# Mutating a minibinder against a bacterial amidase domain

The target is a bacterial N-acetylmuramoyl-L-alanine amidase domain-containing protein.

Target sequence: MKIINKCLIKEEFEEYIKKKRISRKIDKVVLHHTWDTIEQWQKGEVSCNYYKKMYEEKGWESGPHLFVAPEGIWLFTDINIQGTHSNEGNRGSIGIEMVGRYDDRLPSGKVWENTKAVLKVLLTKLNLKLKDIRFHREYNPHKSCPGKAVTKKWLRAQLKNCLI

Starting binder sequence: MSRFDLLRRAVRSGSRGAIAAFQLAVFRIRDPERRRRVLRRLVRRGREAAEAGEISRSDLRDLIKGVAVHDDDIDADELLALV

The two are predicted to dock like this:
Amino acid sequence: MKIINKCLIKEEFEEYIKKKRISRKIDKVVLHHTWDTIEQWQKGEVSCNYYKKMYEEKGWESGPHLFVAPEGIWLFTDINIQGTHSNEGNRGSIGIEMVGRYDDRLPSGKVWENTKAVLKVLLTKLNLKLKDIRFHREYNPHKSCPGKAVTKKWLRAQLKNCLI
Amino acid sequence: MSRFDLLRRAVRSGSRGAIAAFQLAVFRIRDPERRRRVLRRLVRRGREAAEAGEISRSDLRDLIKGVAVHDDDIDADELLALV
């Protein structure tokens, strides 16, 4: 499968999306965690290339659109291509993977700063509302993704000053 | 090498290579129903091995979570209940 495999800092991501021509209807974003740890990512044990290989073994032709890491926002599947990340949630969405494991702790630090920037930029570009941020577990209730600690209440509190 | 041998190696070593080898063996079972049956059997055998002190129960749970998080056709709670 084809991936972009490019890391953008927050400001570069904003400019990239601002200039991006959107060629499909997108009416939601779906938030995930990788469950693989930030330490594993920083050691290079997992990466965009690792997830590409894993998804290819599954027979996937696309994956999620973004991996959000401490160093920046990694472009994976082009946002004009339907992703594979959440079954029913694939259609009309952007799939966002926060690097880390958030069942027992909230996203924080650079990963969360970068994720907030991604959400703000995408909701503005796509004219979406806070309610259009969905969790992977909404499409598979037997999973905790994007982490048990990540709740809609917490998300609303985090974003209330940035979004309408 | 059997899929159970791959599971046992993945749990014992914890290395990304061993985990990937086990995940690959599971994900190649493209029929979701067959894959689920194989996983349930592997998890039960893993629990027996953990009760016998051969592998860590906690590391077995982590391996299961890692497989389930990357596969929407797998019920993570169902598999974890077998551990």
């Amino acid at each position: 499968m084809k991936i972009i495999n490019k890391c953008l800092i927050k400001e570069e991501f904003e400019e990239y999306i601002k200039k991006k021509r959107i060629s499909r209807k997108i009416d939601k974003v779906v938030l995930h965690h990788t469950w693989d740890t930030i330490e594993q990512w920083q050691k290079g044990e997992v990466s965009c290339n690792y997830y590409k290989k894993m998804y290819e073994e599954k027979g996937w032709e696309s994956g999620p659109h973004l991996f959000v890491a401490p160093e920046g926002i990694w472009l994976f599947t082009d946002i004009n291509i339907q992703g594979t990340h959440s079954n029913e949630g694939n259609r009309g969405s952007i799939g966002i993977e926060m690097v880390g494991r958030y069942d027992d702790r909230l996203p924080s630090g650079k990963v969360w700063e970068n994720t907030k920037a991604v959400l703000k930029v995408l909701l503005t570009k796509l004219n979406l509302k806070l309610k259009d941020i969905r969790f992977h577990r909404e499409y598979n209730p037997h999973k905790s993704c994007p982490g048990k600690a990540v709740t809609k209440k917490w998300l609303r509190a985090q974003l209330k000053n940035c979004l309408i | 090498m059997s899929r159970f041998d791959l599971l046992r190696r993945a749990v014992r070593s914890g290395s990304r290579g061993a985990i990937a080898a086990f995940q690959l063996a599971v994900f190649r079972i493209r029929d979701p129903e067959r894959r689920r049956r194989v996983l349930r059997r592997l998890v039960r055998r893993g629990r027996e091995a953990a009760e016998a002190g051969e592998i860590s129960r906690s590391d077995l749970r982590d391996l299961i979570k890692g497989v389930a998080v990357h596969d929407d056709d797998i019920d993570a709670d169902e598999l974890l209940a077998l551990v």

All structures and binding outcomes here are predictions drawn from models of the complex, not measurements.

## Trial 1: D72S

The binder's loop residue D72 forms a salt bridge with target K143, hydrogen-bonds to H136, touches N87 and makes a backbone hydrogen bond with N140. Relative to the starting design, D72S makes a far poorer predicted binder.

The variant has no reliable placement on the target. Serine is shorter and uncharged, so it probably cannot both pair with the lysine and reach the neighboring polar groups. D72 stays.

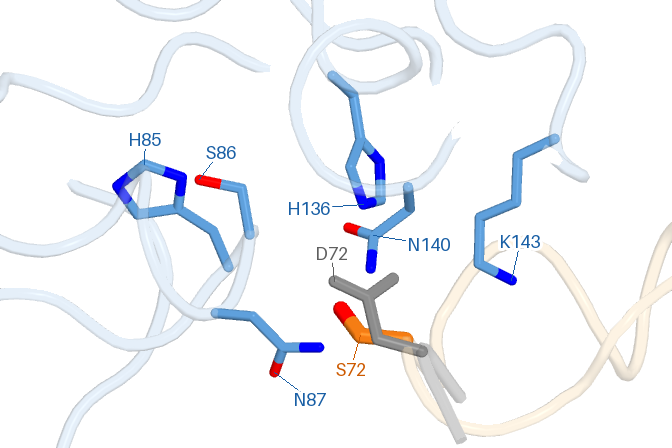
D72S near target N87, H136, N140 and K143, with the old side chain in gray, the new one in orange and target residues in blue. Dashes in these pictures mark polar contacts in a single prediction; a bond that most other predictions lack is treated as absent in the text.

## Trial 2: G66A/D71E/D77S

Binder G66, in helix 4, grazes target W35. D71, in the following loop, makes a backbone hydrogen bond with target K143, and D77, in helix 5, brushes target H142. Once G66A/D71E/D77S is introduced, predicted binding becomes much weaker.

No dependable complex emerges, and the mutations are dropped. A methyl group at 66 might crowd the tryptophan, or either aspartate replacement might disturb the loop, but these effects cannot be separated.

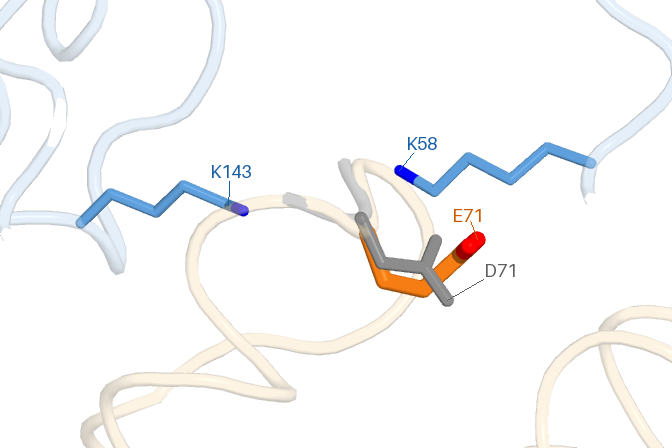
D71E near target K58 and K143, with the variant laid onto the earlier design's pose.

## Trial 3: Q23W

Q23, in binder helix 2, hydrogen-bonds to target Y50. Q23W likely disfavors complex formation.

The tryptophan finds no lasting partner. Binder R16 loses its hydrogen bond to target Y50, F27 its packing on target M54, and R28 its salt bridge with target E57. New contacts, from binder R16 to target Q40 and from binder H70 to target T34 and Y55, apparently do not compensate. The bulky ring may shift helix 2, and Q23 is retained.

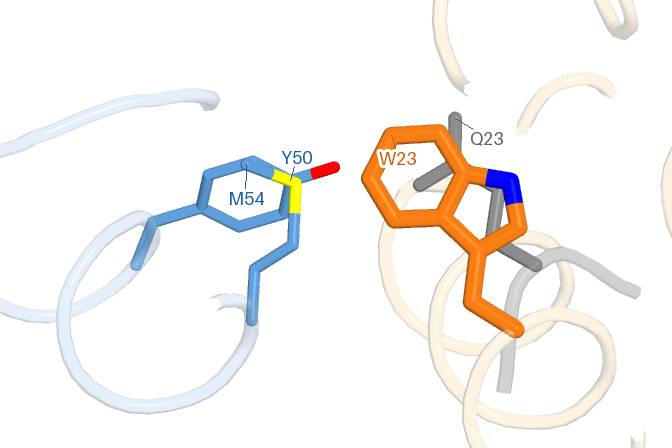
Q23W near target Y50 and M54.

## Trial 4: D77Q

Binder D77 has only a glancing contact with target H142. According to the model, D77Q likely diminishes binding sharply.

The variant cannot be placed with confidence, which so faint a contact does not explain. Aspartate often stabilizes the first turn of a helix, so it may support the binder's own structure here. That would also fit trial 2, which replaces the same residue. D77 stays.

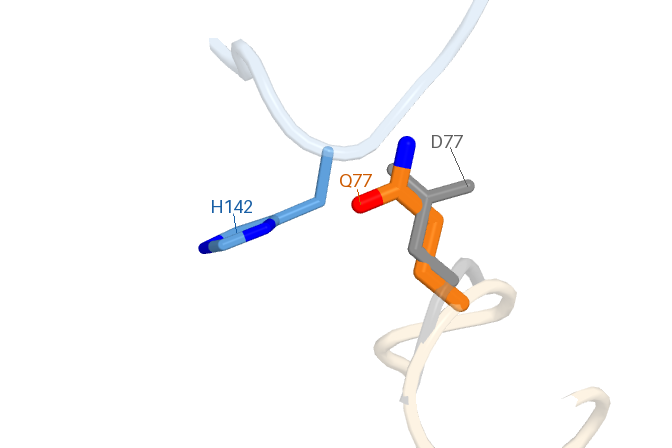
D77Q near target H142.

## Trial 5: D75N

Binder D75, in the loop before helix 5, rests against target H142. When D75N is modeled, the complex is stabilized.

N75 keeps that contact, and binder D72 gains packing against target K143. Asparagine preserves the size of aspartate while removing one charge from a very acidic stretch, which may let the loop settle more comfortably. This variant becomes the best design so far.

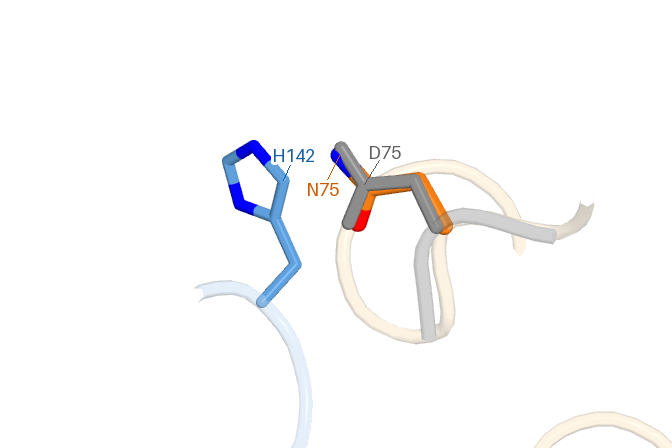
D75N beside target H142.

## Trial 6: H70Q/D71Y/D72L

Binder H70, at the end of helix 4, hydrogen-bonds to target D36, lies against M54 and makes a backbone hydrogen bond with K58. Binder D71 now only skims target K58 and K143, while D72 engages target N87, H136, N140 and K143. The prediction for H70Q/D71Y/D72L is that binding is far down.

The model finds no convincing complex, and the set is discarded. Leucine offers neither charge nor side-chain hydrogen bonds, so losing D72 is a plausible cause given trial 1, although the other mutations may contribute.

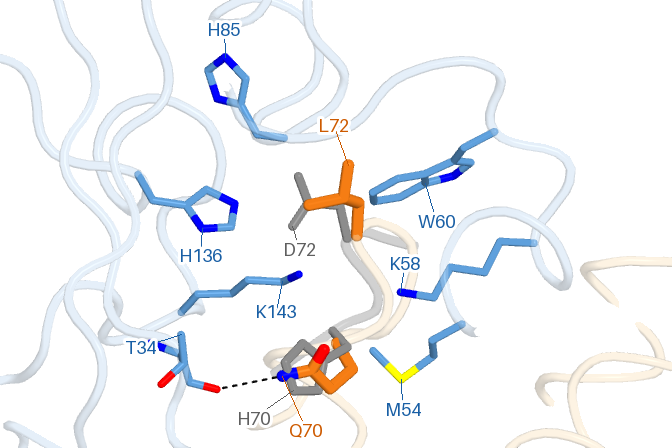
D72L and H70Q near target M54, K58, H136 and K143.

## Trial 7: L24G/R30K/D71Q

Binder L24, in helix 2, lies against target M54 and E57. R30, in the next loop, hydrogen-bonds to the backbone of target E57 and touches K58 and G59, while binder D71 skims target K58 and K143. Relative to the best design so far, L24G/R30K/D71Q makes a much poorer predicted binder.

Its position on the target is uncertain. Glycine removes a packing side chain and tends to loosen helices, and lysine has fewer hydrogen-bond donors than arginine. No single mutation can be blamed, and none is kept.

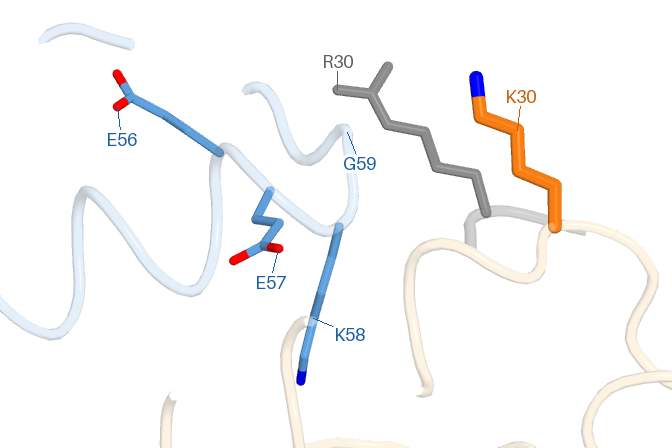
R30K near target E56, E57, K58 and G59.

## Trial 8: R61E

R61, in binder helix 4, has no persistent contact with the target. Once R61E is introduced, predicted binding becomes neither appreciably tighter nor weaker.

E61 is equally uninvolved, although binder D72 loses its hydrogen bond to target N87. The charge reversal is probably tolerated because it lies outside the interface. It is not carried forward.

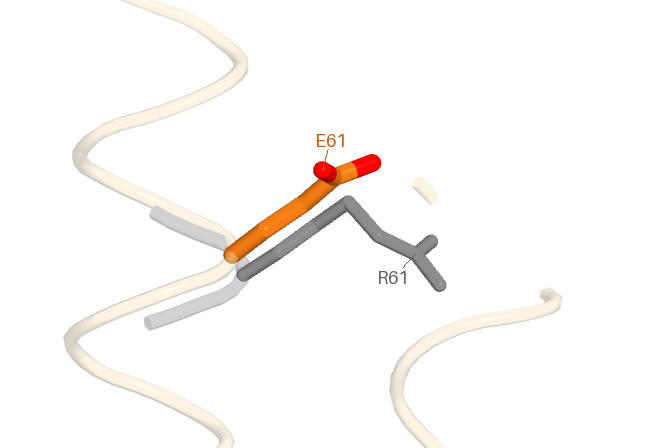
R61E, with no target residue close enough to be drawn.

## Trial 9: R30Y

Binder R30 reaches target E57, K58 and G59, hydrogen-bonding to the backbone of the first. R30Y likely disfavors complex formation strongly.

Y30 holds no stable contact. Binder R16, Q23 and F27 lose contacts with target E45, Y50 and M54, respectively, while binder D62 gains target W35 and binder H70 gains target T34 and Y51. Arginine's long, flexible donor side chain seems suited to the exposed backbone at the end of the target helix, and without it the binder appears to shift. R30 stays.

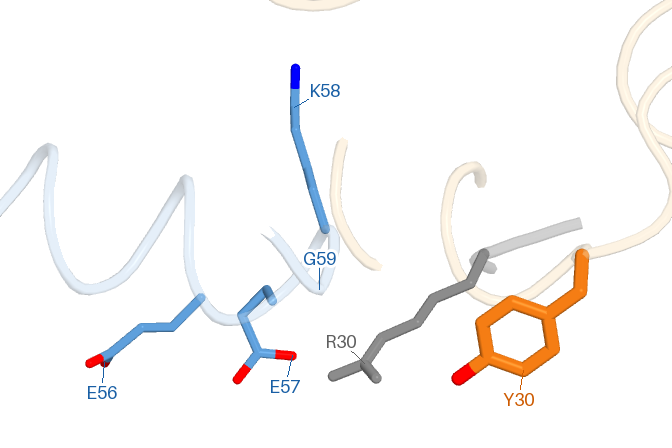
R30Y near target E56, E57, K58 and G59.

## Trial 10: R16K/R30P/H70S

Binder R16, in helix 2, forms a salt bridge with target D36, hydrogen-bonds to Y50 and touches E45 and V46. Binder R30 holds the target's E57 backbone, and binder H70 contacts target D36, M54 and K58. The model indicates that R16K/R30P/H70S likely diminishes binding greatly.

No trustworthy arrangement is found, and the set is dropped. Proline cannot donate the hydrogen bond at position 30, making it a reasonable suspect after trial 9, but its effect is not isolated.

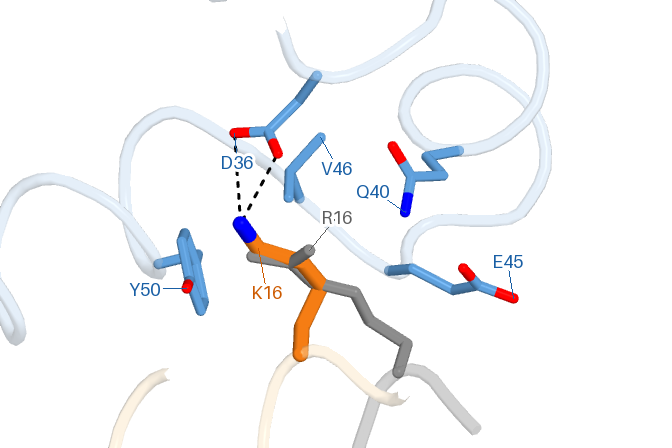
R16K near target D36, E45, V46 and Y50.

## Trial 11: G17S

G17, in binder helix 2, has no regular partner on the target. When G17S is modeled, the complex is essentially unaffected.

Serine makes no lasting contact either, suggesting that there is room for a small side chain but little for it to do. The best design so far is unchanged.

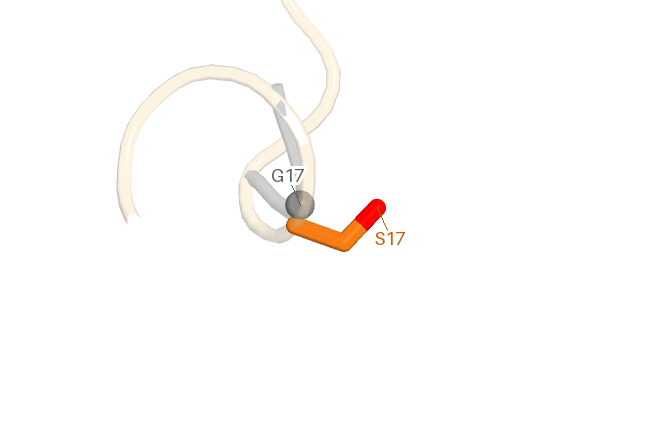
G17S, with no target residue near enough to be shown.

## Trial 12: S15T/G17S/V67T

Binder S15 sits in the loop before helix 2, G17 within that helix and V67 in helix 4. None consistently touches the target. The prediction for S15T/G17S/V67T is that binding is up.

The new residues also stay clear of the target, while binder A20 loses contact with target Y50 and binder D72 with target N87. The contacts therefore do not explain the gain, which may arise within the binder's fold. G17S alone changes little, pointing to one or both threonines or to the combination. All three mutations enter the best design so far.

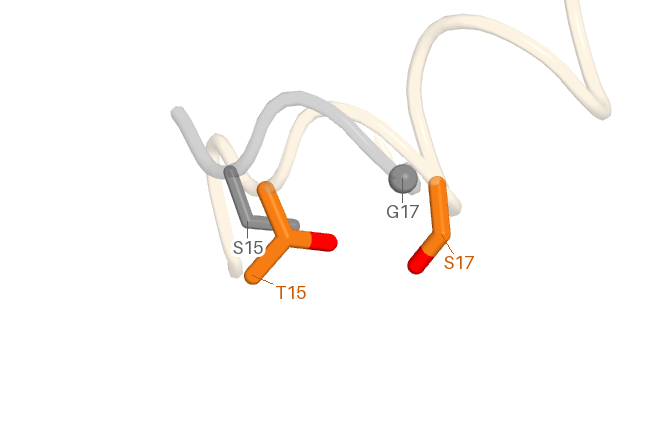
S15T and G17S, with no target residue close enough to be drawn.

## Trial 13: R16K/F27Q/G66K

Binder R16 contacts target D36, E45 and Y50. F27, in binder helix 2, lies against target M54 and K58, and binder G66 grazes target W35. Compared with the best design so far, R16K/F27Q/G66K makes a far poorer predicted binder.

The variant has no well-defined position on the target and is set aside. Glutamine gives up a broad nonpolar face, and lysine at 66 may crowd the tryptophan, but the individual effects are unresolved.

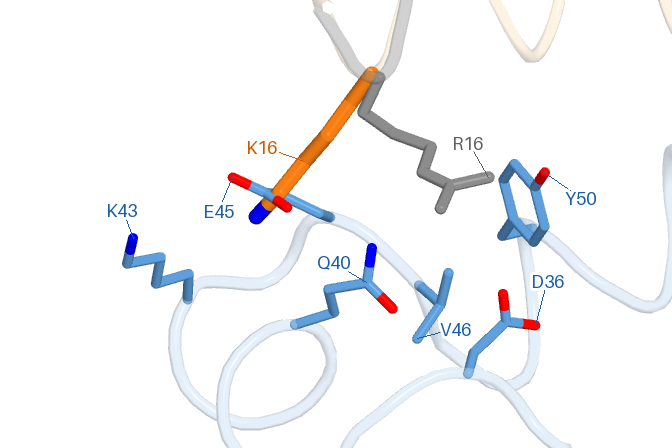
R16K near target D36, E45, V46 and Y50, with the variant laid onto the earlier design's pose.

## Trial 14: H70Q

Binder H70 hydrogen-bonds to target D36, packs against M54 and makes a backbone hydrogen bond with K58. Once H70Q is introduced alone, predicted binding stays about the same.

Q70 retains the M54 and K58 contacts but loses D36, so that hydrogen bond appears dispensable. This also suggests that the changes at 71 and 72 matter more in trial 6. H70 is kept.

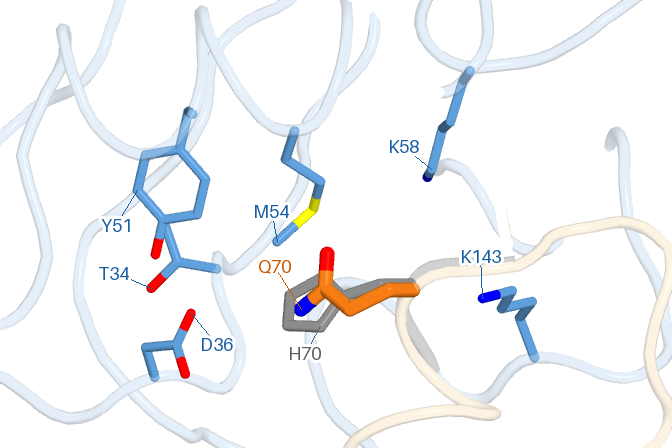
H70Q near target D36, M54 and K58.

## Trial 15: R16A

Binder R16 has a salt bridge with target D36, a hydrogen bond to Y50 and packing against E45 and Y50. R16A likely leaves complex formation largely unaffected.

Alanine keeps only the E45 contact. Surface salt bridges often contribute little because water competes for both partners, which may apply here. R16K thus looks a less likely cause of the losses in trials 10 and 13, though it is never tested alone. R16 stays.

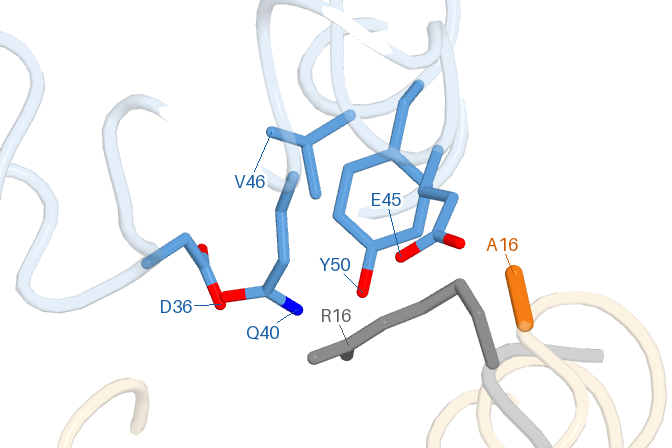
R16A near target D36, E45, V46 and Y50.

## Trial 16: A20V/F27A/D71N

Binder A20, in helix 2, lightly touches target Y50. Binder F27 lies against target M54 and K58, and binder D71 makes a backbone hydrogen bond with target K143. From the model, A20V/F27A/D71N likely diminishes binding severely.

No credible complex forms, and the mutations are discarded. As in trial 13, the phenylalanine ring is removed, which is consistent with an important packing role. Crowding by valine or loss of the charge at 71 could also be responsible.

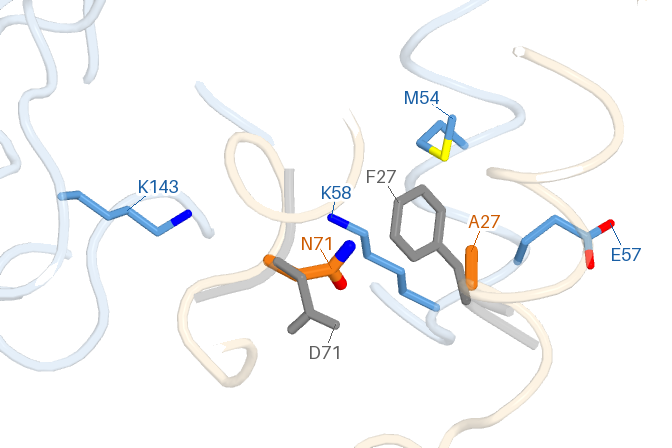
F27A and D71N near target M54, E57, K58 and K143.

## Trial 17: V69A

V69, in binder helix 4, rests on target W35 and makes a backbone hydrogen bond with target K143. When V69A is modeled, the complex is greatly stabilized.

A69 keeps both interactions, while binder D71 loses its backbone hydrogen bond with target K143, so added contacts do not account for the gain. Alanine favors helices more than the branched valine does, and its smaller size may ease the fit against the tryptophan. The mutation is carried forward.

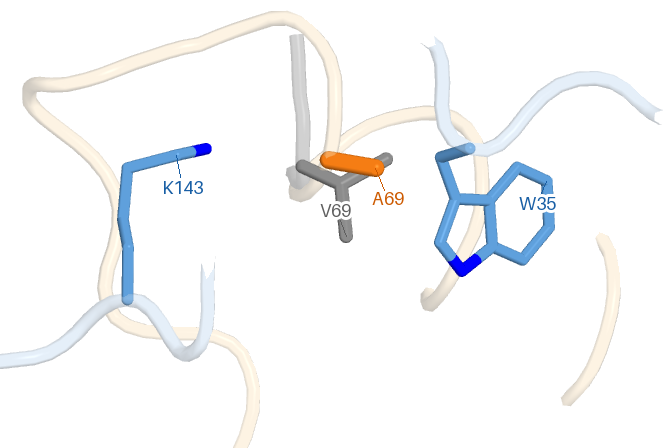
V69A near target W35 and K143.

## The final design

The best design overall carries S15T/G17S/V67T/V69A/D75N. It is predicted to bind far better than the starting design, with a confidently modeled interface in which binder N75 also hydrogen-bonds to target H142.

Final binder sequence: MSRFDLLRRAVRSGTRSAIAAFQLAVFRIRDPERRRRVLRRLVRRGREAAEAGEISRSDLRDLIKGTAAHDDDINADELLALV

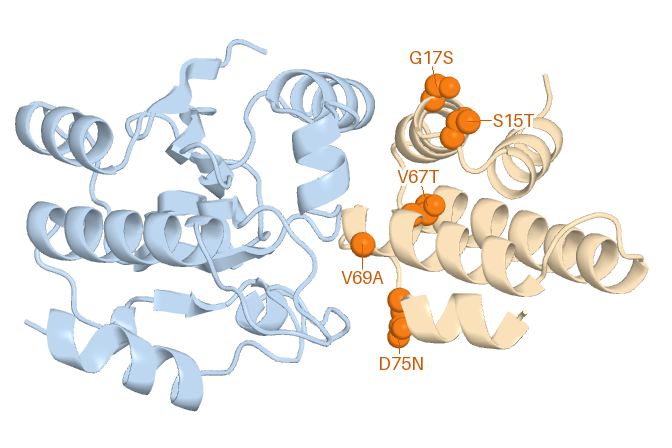
The whole final complex, with the target in pale blue, the binder in pale orange and side chains that differ from the start as orange spheres.

## What this target wants from a binder

The predictions favor a binder anchored at two sites. At the target's H136 and K143, they favor aspartate at binder position 72, supplying a charge and hydrogen-bond acceptors. At the target's E57 to G59, they favor arginine at binder position 30, donating a hydrogen bond to the backbone. Nearby, binder L24 and F27 cover target M54, and binder R28 pairs with target E57. Nonpolar side chains at 24 and 27 look prudent, although these are only changed in combinations and R28 is never varied.

The predictions also favor a small alanine at binder position 69 against target W35, and a neutral asparagine at 75 against target H142. Binder positions 16, 17, 61 and 70 tolerate the single mutations tried, so a residue with several contacts need not be essential.

The models argue against tryptophan at binder position 23 and against replacing R30, D72 or D77, even though D77 scarcely meets the target. Binder G66 and D71 also merit caution: every variant that alters either has much weaker predicted binding, though always alongside other mutations.